User: What surface does this minibinder cover on its target, a STAS domain-containing protein from Mycobacteriaceae?

Target: MTFRRPRTRRRHRDRARFVCRVEHSTTIVAVRGDIDGSNAYDLLQEARGRTVIRHAPLILDLTAVTFLGADGLRTLLAISRRHASTAPPWIVVPGRAASRLLQIGDTARQIPTAESVHEALTILFWDDLVNG

Starting binder: DLEEMFEAYYEKVVSGSISEEEFDEFLDRFVEALEKALSKSGGGEGSEERAERMAKKVRKYFKYLRKQQQ

Structure prediction before any mutation:
Amino acid sequence: MTFRRPRTRRRHRDRARFVCRVEHSTTIVAVRGDIDGSNAYDLLQEARGRTVIRHAPLILDLTAVTFLGADGLRTLLAISRRHASTAPPWIVVPGRAASRLLQIGDTARQIPTAESVHEALTILFWDDLVNG
Amino acid sequence: DLEEMFEAYYEKVVSGSISEEEFDEFLDRFVEALEKALSKSGGGEGSEERAERMAKKVRKYFKYLRKQQQ
């Protein structure tokens, strides 16, 4: 009888995919998989690149994120803290995994959220209509 | 109110049950309601220009929504 140990180790950088699209002049960065210390910096760079360089509104769609760790939360808070009042608005669509962590870790409600990409787009539309 | 008008027409656009003529009629009514709301809140002469700018944004957004259903 031969024992085999299945290999279950995953590479940290391969744990998440970032897919970018534009809808109604808004950049949507969708994330699928796990966000932890190995890839949280990549998330920050995607968000910064979209809001600063493109000067366009941003939606971070985390609805397909299966795990969001403490480093992921710190990244979202860093994005929020760097967001100047003159920068294009941004909204997170957290999904189930991220919502639980935000409820515990973002007690000051620094991170703007919506329940869906549709809701996020509608919020951004109204904001642009009133303030643009 | 404006938000109720928006949501009612959003449902028609998403369902694909709106004609081009109905869509144009809604936009005209919504713009008119915007102009009235801006005038009531103290817009004065600048309110017409702001209402026209807002109307352009509304038309662009609703055209996007309609395109998403086709």

Advisor: It covers the target's C-terminal helix, including Thr122, Phe125, Trp126 and Leu129, and a neighbouring patch around Glu23 and His24. The binder's first and third helices make the contacts. All structures and binding outcomes here are predicted, not measured.

User: The first trial is Tyr10→Phe, in the binder's first helix, where the tyrosine grazes target His118. What happens?

Advisor: Predicted affinity holds steady, and the parent sequence, the best design so far, stays. Phenylalanine only brushes target Thr122, so the hydroxyl seems to add little here.

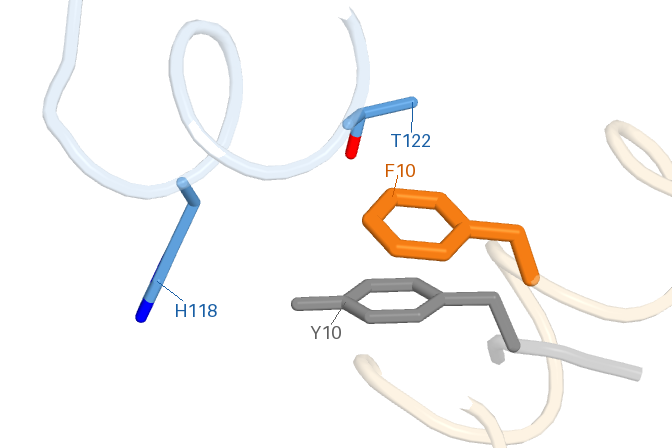
Tyr10→Phe near target His118 and Thr122, with the old side chain gray, the new one orange and target residues blue. Here and below, any dashes link polar atoms that lie close in one sampled model; the text goes by what most predictions agree on, which may be fewer bonds.

User: What about Val14→Met, further along that helix? The valine has no lasting contact with the target.

Advisor: This variant is predicted to bind better and becomes the parent sequence. Methionine packs against target His118, probably because its longer chain spans a gap that valine cannot. The gain comes despite binder Arg50 losing its hydrogen bond to the backbone of target Val130.

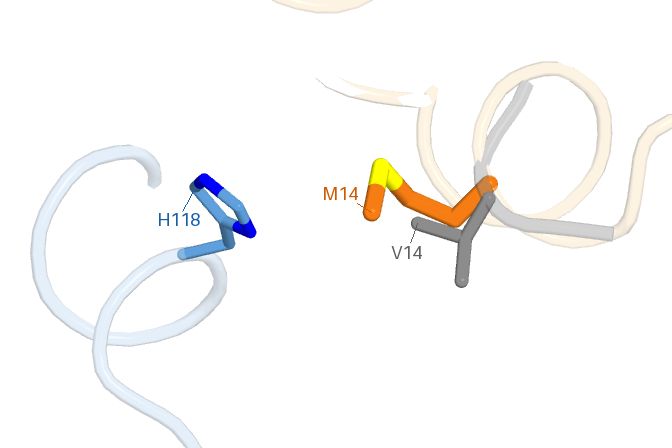
Val14→Met beside target His118, with the old binder superimposed on the new pose.

User: In the third helix, Tyr64 rests on target His24. How does Tyr64→Trp fare?

Advisor: Predicted affinity rises, and the edit is kept. Tryptophan holds on to His24 and also reaches target Leu121, so its broader ring plausibly buries more nonpolar surface. Binder Leu2 also picks up target Trp126.

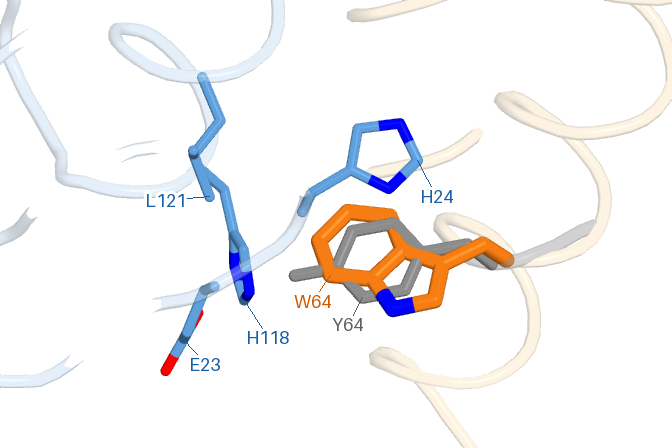
Tyr64→Trp among target Glu23, His24, His118 and Leu121.

User: And Leu2→Phe, changing that first-helix contact with target Trp126?

Advisor: Predicted affinity falls sharply, so leucine stays. Phenylalanine still meets Trp126, but binder Tyr10 loses the hold it has by now on target His118 and Glu119. The rigid ring may shift the first helix, at a cost that new contacts from binder Lys57 and Lys60 do not repay.

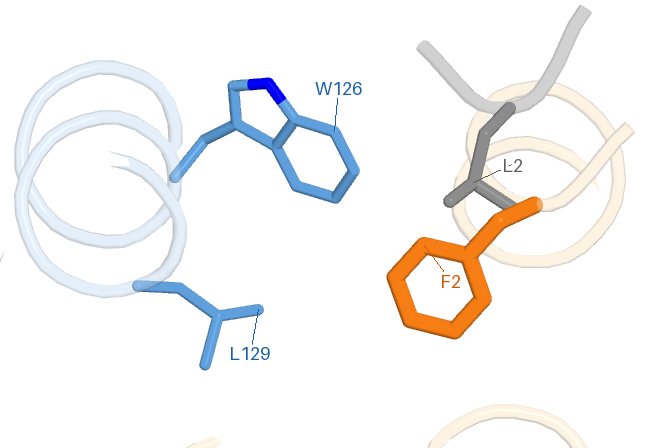
Leu2→Phe near target Trp126 and Leu129.

User: Tyr61, in the third helix, lies against target His24, Thr122 and Phe125, and hydrogen-bonds to Thr122's side chain and backbone. What does Tyr61→Phe do?

Advisor: It is predicted to bind worse and is dropped. The ring keeps its packing partners and adds target Leu121, but both hydrogen bonds disappear with the hydroxyl, which is the likely cost.

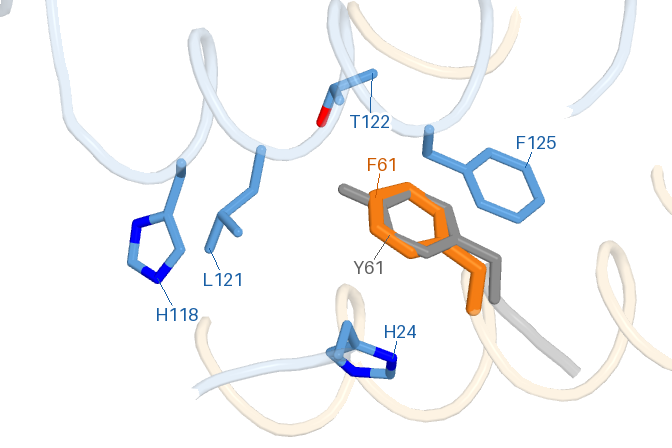
Tyr61→Phe with target His24, His118, Leu121, Thr122 and Phe125.

User: Next is Lys57→Tyr + Gln68→Arg, both in the third helix. The lysine packs against target Phe125 and Leu129, while the glutamine skims target His118.

Advisor: Predicted affinity drops steeply, and neither edit is carried forward. The binder has no reliable placement on the target, so there are no new contacts to interpret. Either edit, or the combination, could be responsible.

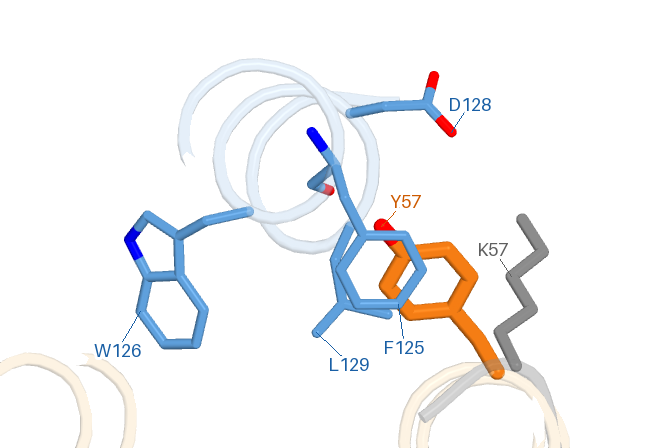
Lys57→Tyr, overlaid on the parent sequence's pose, near target Phe125, Trp126, Asp128 and Leu129.

User: Met54, also in the third helix, sits against target Leu129. What comes of Met54→Trp?

Advisor: The variant is predicted to bind far worse, and methionine remains. The prediction cannot settle on a bound arrangement. Perhaps a wide, rigid ring cannot fit where a slender chain does.

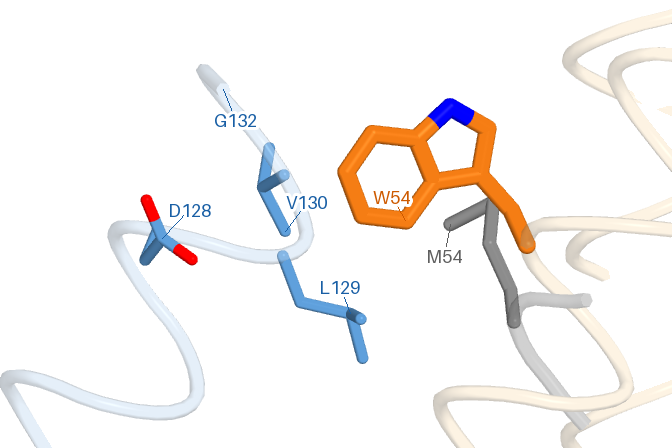
Met54→Trp near target Asp128, Leu129, Val130 and Gly132.

User: Back in the first helix, Met14 packs against target His118. What about Met14→Ala?

Advisor: Predicted affinity falls a long way, so Met14 is retained. Alanine makes no steady contact, and binder Leu2, Tyr10 and Lys57 lose their packing on target Trp126, His118 and Leu129, respectively. As with valine, the side chain seems too short, and reaching His118 may help seat the whole binder.

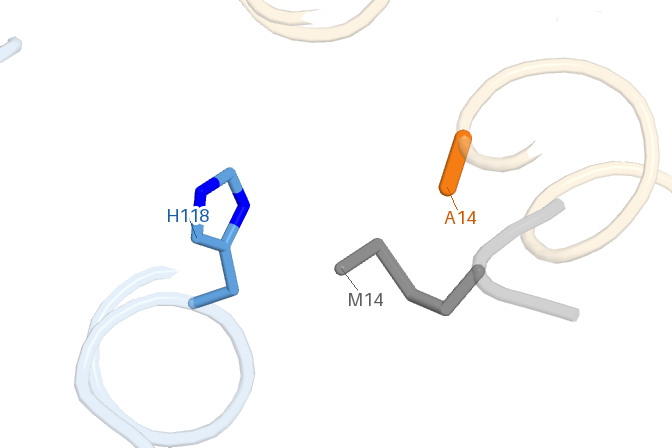
Met14→Ala beside target His118.

User: How about Met54→Ile, again at the contact with target Leu129?

Advisor: This is predicted to bind much worse and is discarded. No trustworthy pose emerges. Isoleucine is nonpolar and close to methionine in size, but it branches next to the backbone and suits helices less well. Taken with tryptophan, that suggests the position needs a flexible, unbranched chain.

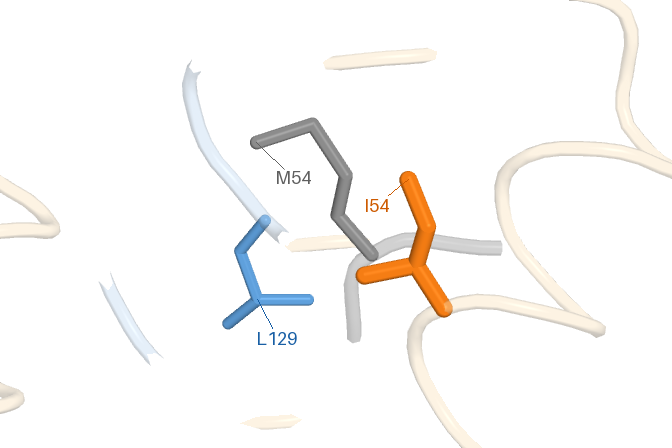
Met54→Ile beside target Leu129.

User: Binder Tyr10 now packs against target His118, Glu119 and Thr122, with a hydrogen bond to the Glu119 backbone. What follows from Tyr10→Asn?

Advisor: Predicted affinity falls, and tyrosine stays. Asparagine hydrogen-bonds to His118 but gives up the ring's packing, and binder Tyr61 loses part of its grip on Thr122. Binder Arg50 and Lys57 regain polar contacts, yet these apparently cannot replace a broad aromatic surface.

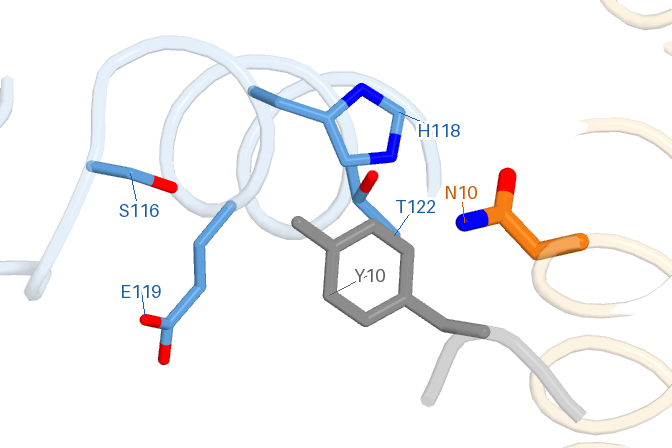
Tyr10→Asn with target Ser116, His118, Glu119 and Thr122.

User: And Tyr61→Gln, replacing the ring that touches target His24 and Phe125 and hydrogen-bonds to Thr122?

Advisor: It is predicted to bind far worse, leaving the parent sequence unchanged. The complex has no dependable geometry. Glutamine can form hydrogen bonds but lacks a ring, whereas phenylalanine offers only the ring, so this site probably wants both.

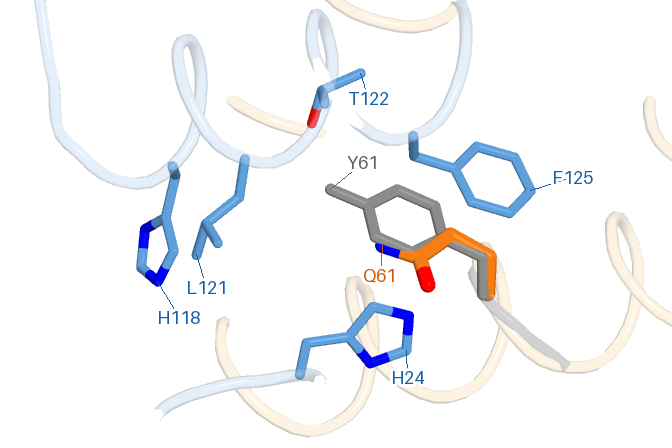
Tyr61→Gln, overlaid on the parent sequence's pose, with target His24, His118, Leu121, Thr122 and Phe125.

User: What of Glu3→Lys + Glu7→Trp, in the first helix? Glu3 leans on target Trp126, and Glu7 has no consistent partner on the target.

Advisor: The pair is predicted to bind better, and both edits enter the parent sequence. Lys3 keeps the Trp126 contact, while Trp7 spreads across target Glu119, Thr122 and Ile123. Binder Trp64 gains target His118, though binder Phe30 leaves Trp126. The newly covered surface is a plausible cause, but this trial cannot separate the edits.

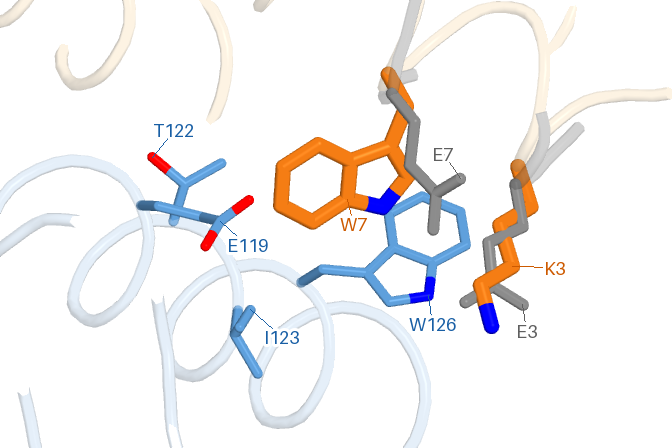
Glu3→Lys + Glu7→Trp with target Glu119, Thr122, Ile123 and Trp126.

User: What does Tyr10→Phe do in this setting, with the tyrosine packed against target His118, Glu119 and Thr122 and bonded to the Glu119 backbone?

Advisor: Predicted affinity is about the same, and Tyr10 remains. Phenylalanine keeps all the packing and loses only the hydrogen bond. Unlike at binder position 61, the ring alone appears sufficient.

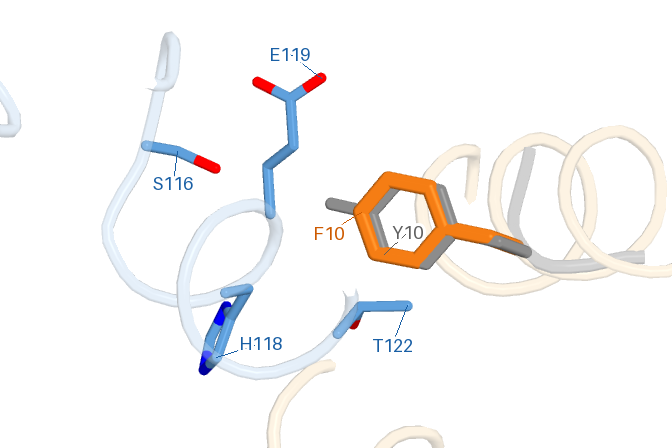
Tyr10→Phe with target Ser116, His118, Glu119 and Thr122.

User: Lys36, in the second helix, has no steady contact with the target. Does Lys36→Ala matter?

Advisor: It is predicted to bind about as well, and the edit is not kept. Alanine also stays clear of the target, which likely explains the indifference.

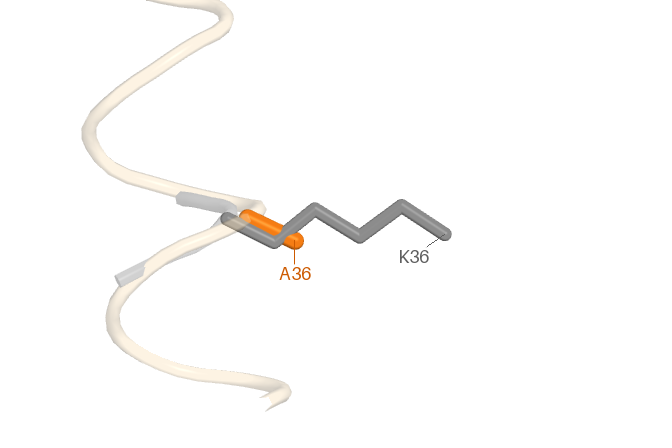
Lys36→Ala, with no target residue close enough to show.

User: And Glu45→Pro, at a binder loop position that makes no regular target contact?

Advisor: Predicted affinity is essentially unchanged, so glutamate stays. Proline makes no contact either, and the loop seems to tolerate its restricted backbone.

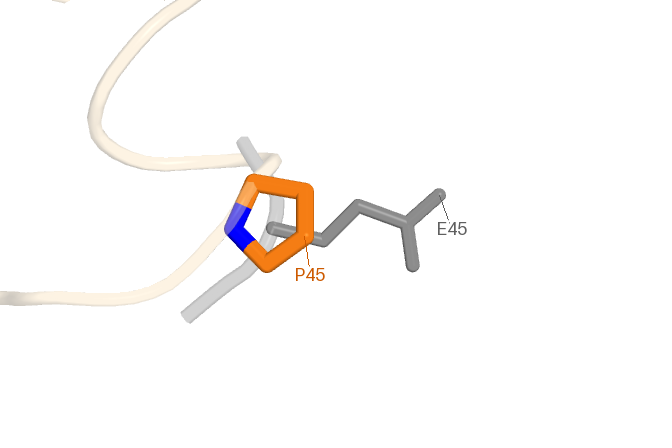
Glu45→Pro, with no target residue within drawing range.

User: Binder Lys3 rests against target Trp126. What happens with Lys3→Asn?

Advisor: Predicted affinity remains level, and Lys3 is retained. Asparagine hydrogen-bonds to Trp126, and binder Phe30 returns to that ring, while binder Val58 loses target Leu129. A positive charge seems unnecessary here, which points to Trp7 as the likelier source of the paired gain.

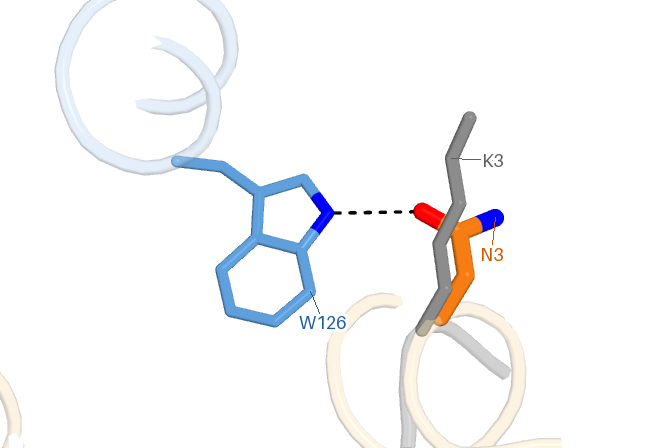
Lys3→Asn beside target Trp126.

User: Which design comes out best overall?

Advisor: The one carrying Glu3→Lys + Glu7→Trp + Val14→Met + Tyr64→Trp. It is predicted to bind far better than the starting binder, with a confidently modelled interface.

Final binder: DLKEMFWAYYEKVMSGSISEEEFDEFLDRFVEALEKALSKSGGGEGSEERAERMAKKVRKYFKWLRKQQQ

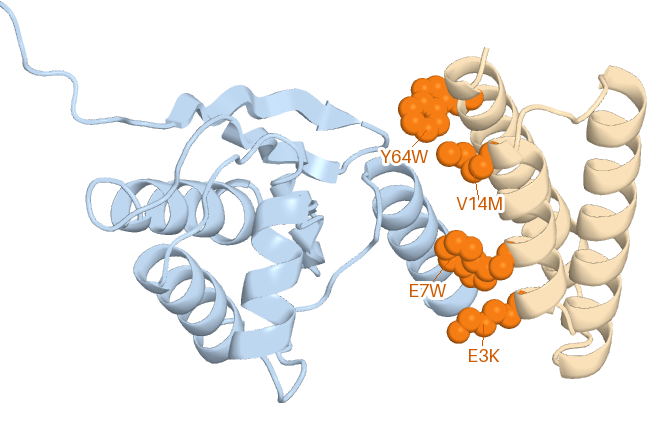
The whole final complex, with the target pale blue, the binder pale orange and side chains that differ from the start as orange spheres.

User: So what does this target want from a binder?

Advisor: The predictions favor broad aromatic and nonpolar packing along the target's C-terminal helix. On the binder's first helix, that means an aromatic ring at position 10, either tyrosine or phenylalanine, and a long side chain such as methionine at 14 to reach target His118. Tryptophan at 7 probably helps by covering target Glu119, Thr122 and Ile123.

On the third helix, they favor tyrosine at 61, with its hydroxyl bonded to target Thr122, tryptophan at 64 across target His24, His118 and Leu121, and methionine at 54 against target Leu129. Binder Phe6, Lys57, Val58 and Leu65 complete the interface, though no trial tests them individually. Binder positions 3, 36 and 45 tolerate the alternatives tried.

The predictions argue against shortening binder position 14, removing the ring at 10 or 61, or dropping the hydroxyl at 61. Extra bulk is no general remedy either: phenylalanine at 2, tryptophan or branched isoleucine at 54, and the pair Lys57→Tyr + Gln68→Arg all sharply lower predicted affinity.